Nanobody design against a haloarchaeal Hsp20 protein

A tyrosine stands out among the mostly smaller side chains along one strand of this target, an Hsp20/alpha crystallin family protein from Halobacteria. That strand and a second stretch rich in valine and threonine formed the modelled site for a nanobody.

Target sequence: MPSATHTTTQFPTRAVHDRSTGRLTVVVDALPAPVDDITVTASSTRVYLRIEQEDTTFERVVSPPVRLEEFTDDREAVYNNGVLTVTVGTERRYGH

Starting nanobody: QVQLVESGGGSVQAGGSLRLSCVASGDISGIHLMGWFRQAPGKEREGVAALLSISAFRYYADSVKGRFTVSLDNAKNTVYLQMNSLKPEDTALYYCAAAANSDELRIGASDYDYWGQGTQVTVSA

All structures and effects on binding were computed, not measured. Numbering is sequential along each chain, without an antibody scheme.

At the start, the binder's CDR2 and adjoining framework ran along target Arg75 to Asn80, which includes that tyrosine, Tyr79, while CDR3 lay near Val35 to Val40. Swapped residues below belong to the binder, and their contact partners to the target. The starting design was the first lead.

Variant 1. With aspartate in place of Ser55 in CDR2 and valine in place of Leu105 in CDR3, predicted affinity fell. Asp55 kept the backbone hydrogen bond to Arg75 and added a bond to Thr41, while Val105 preserved the backbone pairing and packing with Val40. Binder Arg58 also gained a salt bridge to Asp74. These contacts did not explain the decline, and neither swap was tested alone.

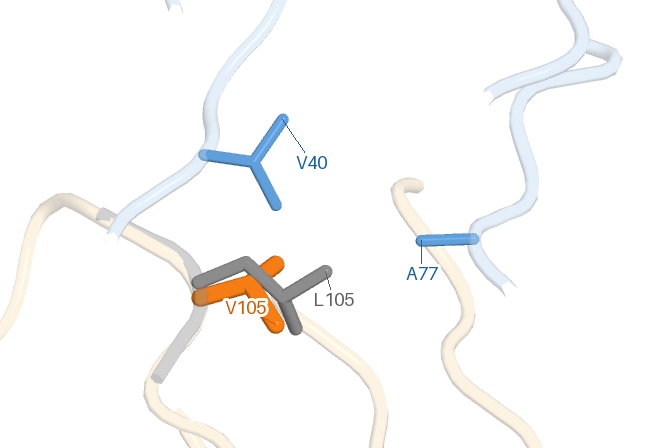
Valine in place of Leu105 near target Val40 and Ala77, with the old side chain gray, the new one orange and target residues blue. The close-ups each come from a single predicted structure, whose polar contacts are dashed; only those that persist from model to model count as bonds in the text.

Variant 2. Tryptophan in place of Ser55 reduced predicted engagement relative to the current lead. The backbone bond to Arg75 survived, and the ring packed against Ser43. A bulky aromatic may have gained too little from this small polar partner to justify accommodating it.

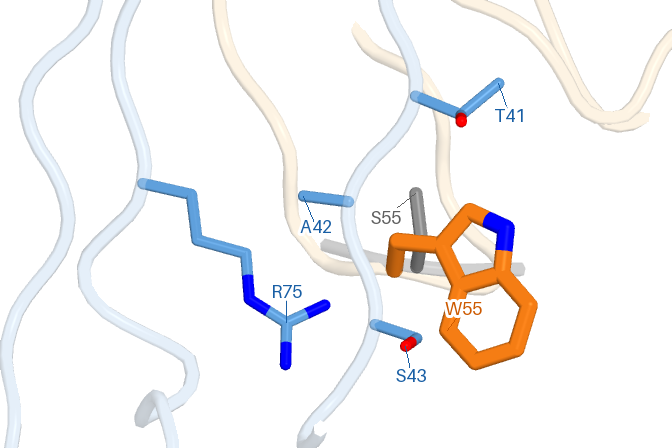
Tryptophan in place of Ser55, with target Thr41, Ala42, Ser43 and Arg75.

Variant 3. Carrying glycine in place of Arg58 and lysine in place of Tyr59, both in CDR2, the nanobody was predicted to be a far weaker binder. No reliable pose emerged. Arg58 had paired its backbone with Arg75 and Ala77, and Tyr59 had rested on Ala77, Val78 and Tyr79. Glycine could have loosened the strand, and lysine put a charge on a largely nonpolar patch.

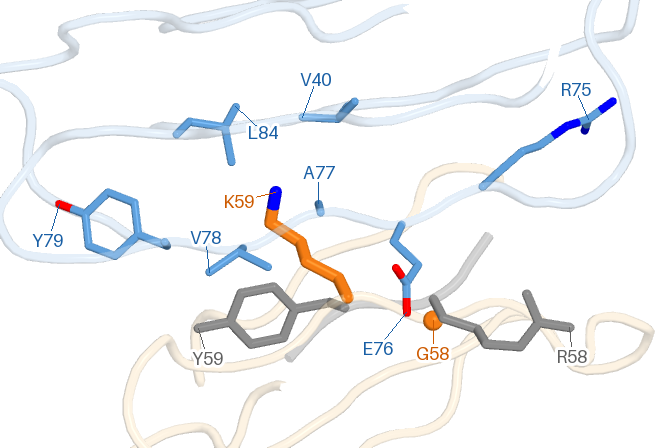
Glycine in place of Arg58 and lysine in place of Tyr59, laid onto the earlier pose beside target Arg75 to Tyr79.

Variant 4. Threonine in place of Arg58 produced tighter predicted binding and became the current lead. It retained the pairing with Arg75 and Ala77 and added a hydrogen bond to the Arg75 backbone. Binder Tyr60 extended the pairing to Tyr79, although Tyr59 lost touch with Val78. Threonine's preference for strands plausibly helped this sheet-like join.

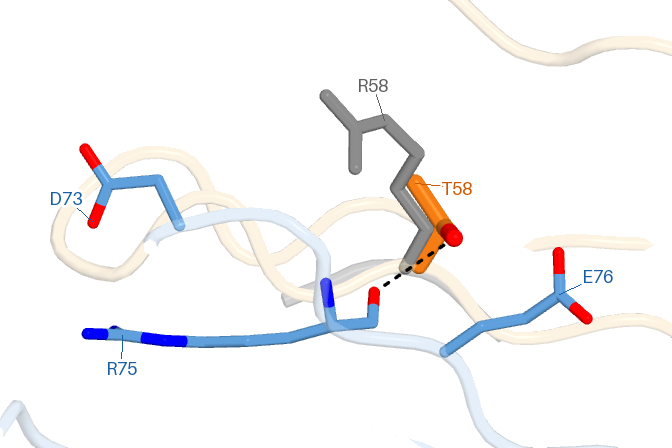
Threonine in place of Arg58, with target Asp73, Arg75 and Glu76.

Variant 5. With leucine in place of Ser55 and tryptophan in place of Phe57 in CDR2, the design fell far short of the current lead in predicted binding. It could not be placed confidently. Ser55 had bonded to Arg75 through its backbone, and Phe57 had sat between the Val40 and Arg75 strands, reaching Val86. Enlarging both probably crowded this region.

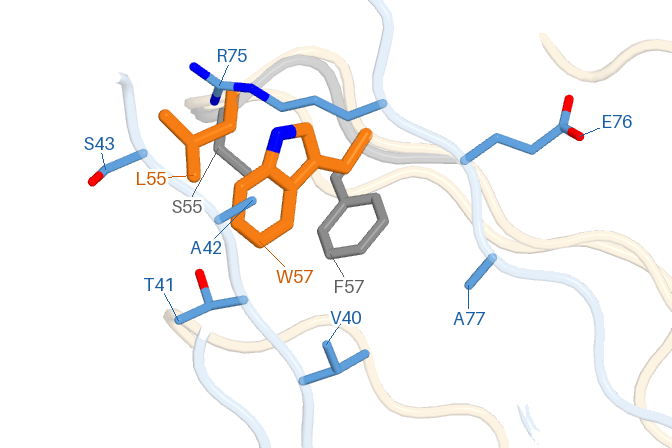
Leucine in place of Ser55 and tryptophan in place of Phe57, laid onto the earlier pose near target Val40 to Ser43 and Arg75 to Ala77.

Variant 6. With serine in place of Ala56 and leucine in place of Phe57, both in CDR2, the modelled complex seemed more tightly bound, and both swaps were kept. Ser56 still lay against Asp73. Leu57 held Val40, Thr41, Arg75 and Glu76 but gave up Ala42, Ala77 and Val86, while binder Ser55 gained hydrogen bonds to Thr41 and the Ala42 backbone. The smaller hydrophobe may have let the loop settle, though either swap could have been responsible.

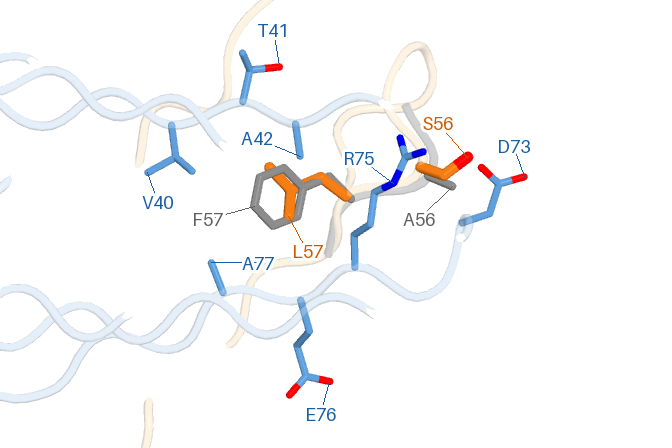
Serine in place of Ala56 and leucine in place of Phe57, with target Val40 to Ala42, Asp73 and Arg75 to Ala77.

Variant 7. When the binder carried isoleucine in place of Tyr59, predicted affinity dropped sharply. The tyrosine had covered Ala77 to Tyr79, and without it the pose was uncertain. Hydrophobicity alone appeared insufficient here, perhaps because a short, branched side chain cannot cover the same surface as a ring.

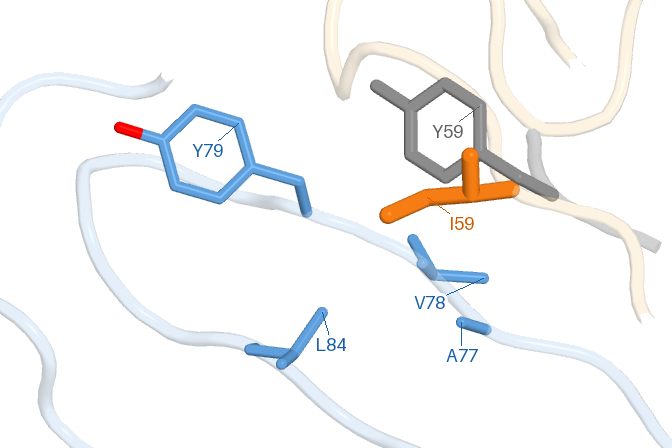
Isoleucine in place of Tyr59, with target Ala77, Val78, Tyr79 and Leu84.

Variant 8. Glutamine in place of Leu57 greatly reduced predicted engagement. No dependable pose replaced the one in which leucine packed against Val40, Thr41, Arg75 and Glu76. The two side chains are similar in size, so the likely cost was burying a polar amide between the strands.

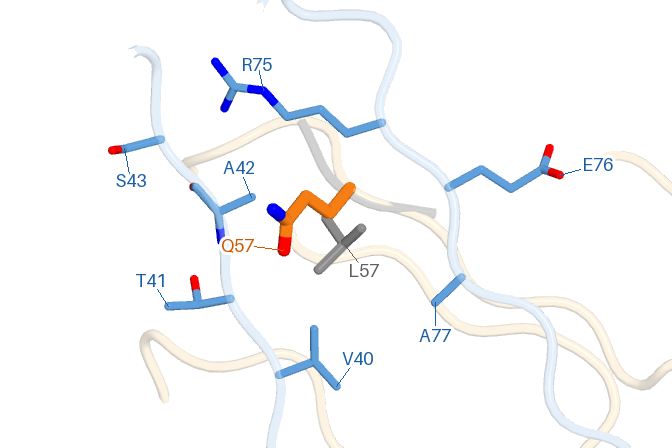
Glutamine in place of Leu57, laid onto the earlier pose near target Val40 to Ser43 and Arg75 to Ala77.

Variant 9. Carrying isoleucine in place of Tyr59 and phenylalanine in place of Ile107 in CDR3, the nanobody was probably a much weaker binder in the model. Ile59 reached only Ala77, losing Val78 and Tyr79, while Phe107 touched Val35 as isoleucine had. The larger CDR3 residue did not rescue the loss already seen with Ile59 alone.

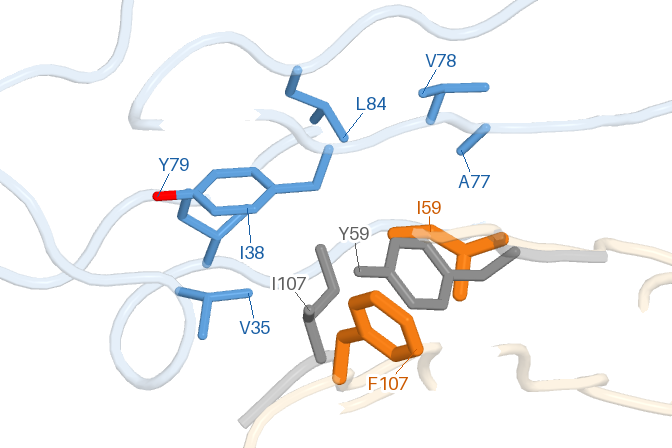
Isoleucine in place of Tyr59 and phenylalanine in place of Ile107, with target Val35, Ile38, Ala77 to Tyr79 and Leu84.

Variant 10. Methionine in place of Leu57 and arginine in place of Ile107 produced far looser predicted binding. The model found no convincing arrangement. Arginine brought charge to a position that had packed on Val35, while methionine offered a more flexible filling between the strands. The charge was a reasonable suspect, but the swaps were not separated.

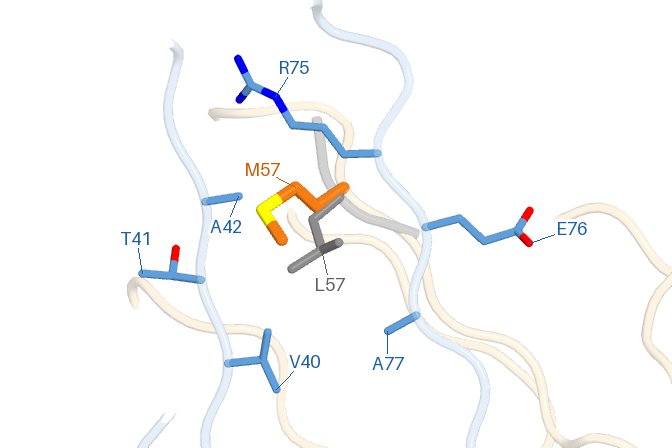
Methionine in place of Leu57, laid onto the earlier pose near target Val40 to Ala42 and Arg75 to Ala77.

Variant 11. The design with tyrosine in place of Leu105 and glycine in place of Ser110, both in CDR3, badly underperformed the current lead in predicted binding. Its placement was unresolved. Leu105 had paired with and packed on Val40, and Ser110 had hydrogen bonded to Asp36. A crowded ring, a missing hydroxyl or a more mobile loop could each have contributed.

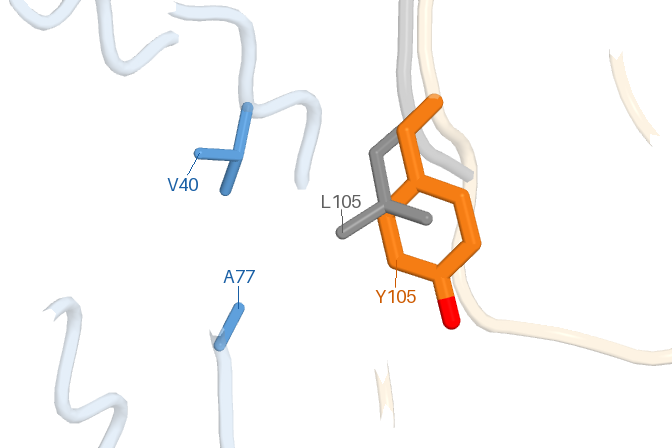
Tyrosine in place of Leu105, with target Val40 and Ala77.

Variant 12. With alanine in place of Ser55 and phenylalanine in place of Arg106 in CDR3, the modelled complex seemed more tightly bound, making this the current lead. Ala55 kept only the backbone bond to Arg75. Phe106 still packed on Thr39, giving up arginine's hydrogen bonds to Thr39 and the Asp36 backbone but also removing a positive charge near Arg50.

Elsewhere, binder Asp103 bonded to Thr41, Glu104 bonded to Thr39, Ile107 paired with the Ile38 backbone, and Asp111 no longer sat close to the like charge of Asp36. Relief of repulsion may have helped CDR3 seat, although the contribution of Ala55 was not isolated.

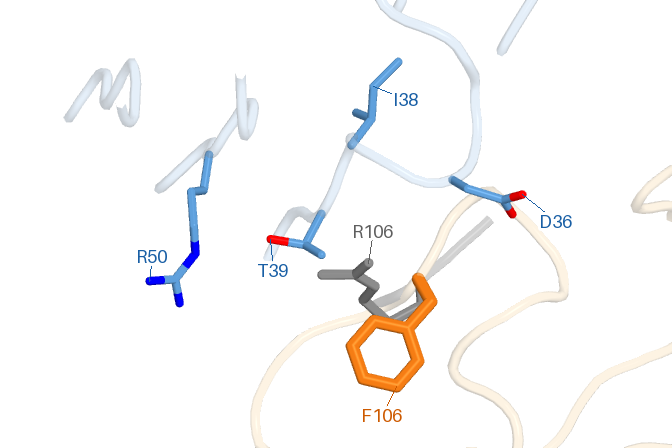
Phenylalanine in place of Arg106, with target Asp36, Ile38, Thr39 and Arg50.

Variant 13. Once the binder carried lysine in place of both Glu104 and Leu105 in CDR3, predicted affinity fell steeply. No trustworthy pose remained. Glu104 had formed a salt bridge with Arg50 and contacted Thr39, Thr41 and Tyr48, while Leu105 had covered Val40. The swaps presumably turned an attraction into repulsion and put charge against a hydrophobe.

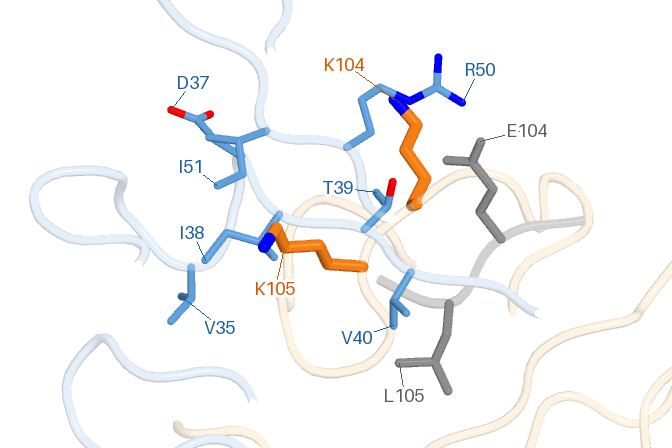
Lysine in place of Glu104 and Leu105, laid onto the earlier pose near target Ile38, Thr39, Val40 and Arg50.

Variant 14. Glutamate in place of Tyr59 with valine in place of Ile107 left predicted engagement far below that of the current lead. The pose was again uncertain. Tyr59 had packed on Ala77 and Tyr79, and Ile107 on Val35, Ile38 and Tyr79. Exchanging a ring for a carboxylate was the more drastic change and the likelier cause.

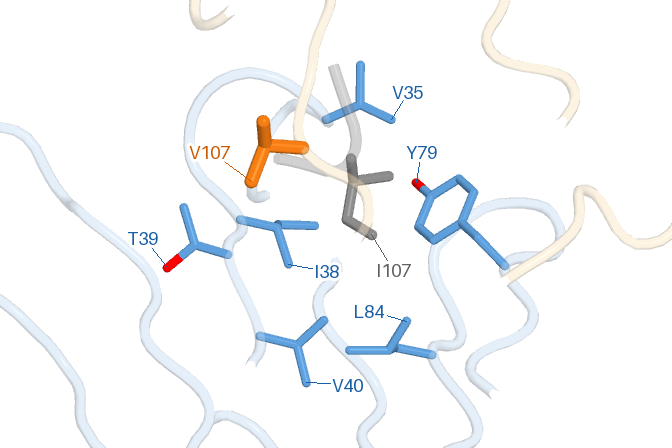
Valine in place of Ile107, laid onto the earlier pose near target Val35, Ile38, Tyr79 and Leu84.

Variant 15. Carrying threonine in place of Ser56 and valine in place of Ile107, the nanobody was predicted to bind about as well as the current lead, which was retained. Thr56 added hydrogen bonds to Asp73 and Arg75, and Val107 kept isoleucine's packing and its pairing with Ile38. This apparent tolerance of valine pointed further toward Glu59 as the problem in variant 14.

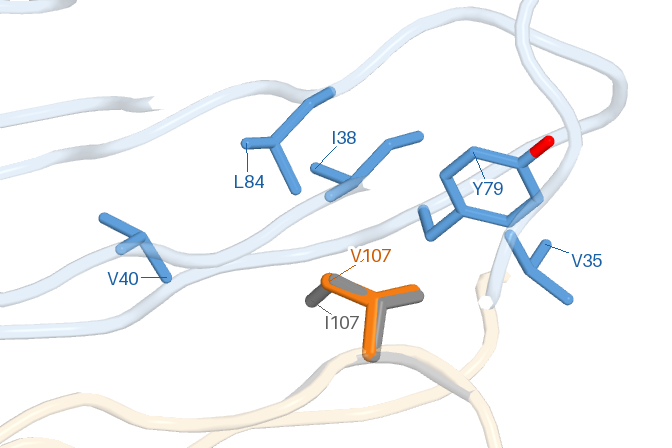
Valine in place of Ile107, with target Val35, Ile38, Val40, Tyr79 and Leu84.

Variant 16. Serine in place of Ala55 and proline in place of Ser102 in CDR3 produced much looser predicted binding. No confident placement was found. Ala55 had bonded to Arg75 through its backbone, whereas Ser102 had made no consistent target contact. Since earlier leads accommodated Ser55, proline more likely did the damage by distorting CDR3.

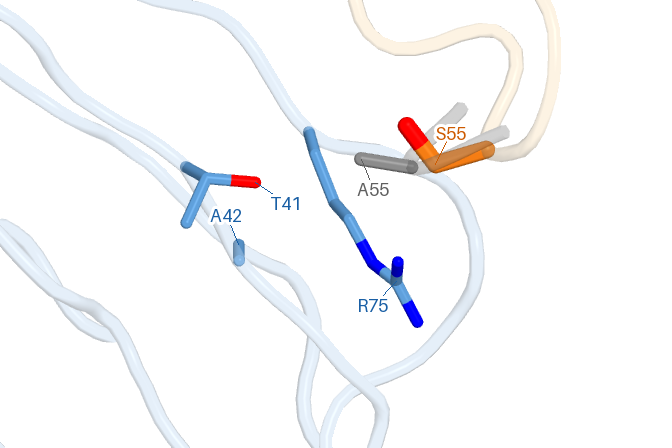
Serine in place of Ala55, laid onto the earlier pose near target Thr41, Ala42 and Arg75.

The best design was variant 12, carrying Ala55, Ser56, Leu57, Thr58 and Phe106. It had a confidently modelled interface and was predicted to bind far better than the start.

Final nanobody: QVQLVESGGGSVQAGGSLRLSCVASGDISGIHLMGWFRQAPGKEREGVAALLSIASLTYYADSVKGRFTVSLDNAKNTVYLQMNSLKPEDTALYYCAAAANSDELFIGASDYDYWGQGTQVTVSA

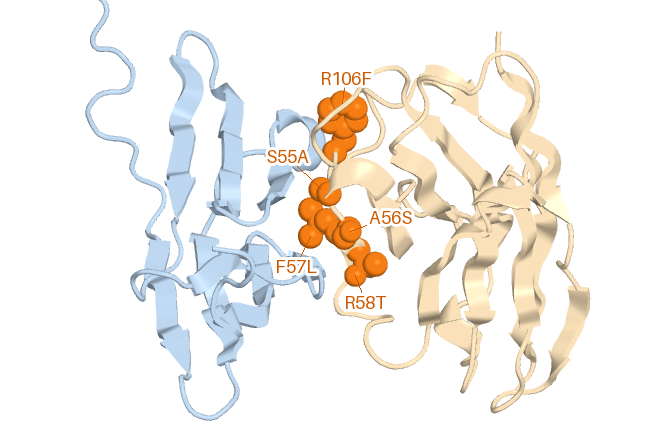
The final complex, with the target pale blue, the binder pale orange and side chains that differ from the start as orange spheres.

The predictions favored backbone pairing along both target segments: binder residues 58, 60 and 62 against Arg75, Ala77 and Tyr79, and residues 105, 107 and 108 against Val40, Ile38 and Val35. In CDR2, they favored small residues at 55 and 56, leucine at 57, threonine at 58 and tyrosine at 59. In the framework, Lys65 supplied a salt bridge to target Glu76. In CDR3, the favored pattern was an acid at 104 facing Arg50, leucine at 105, phenylalanine at 106, isoleucine or valine at 107, and serine at 110 beside Asp36, though these preferences rested on combined swaps.

The clearest things to avoid were tryptophan at 55, a polar amide at 57 and loss of the ring at 59. Less directly, the predictions argued against charge on the nonpolar patches, positive residues near Arg50, and glycine or proline in or beside the paired segments. Extra hydrogen bonds alone did not reliably improve predicted binding.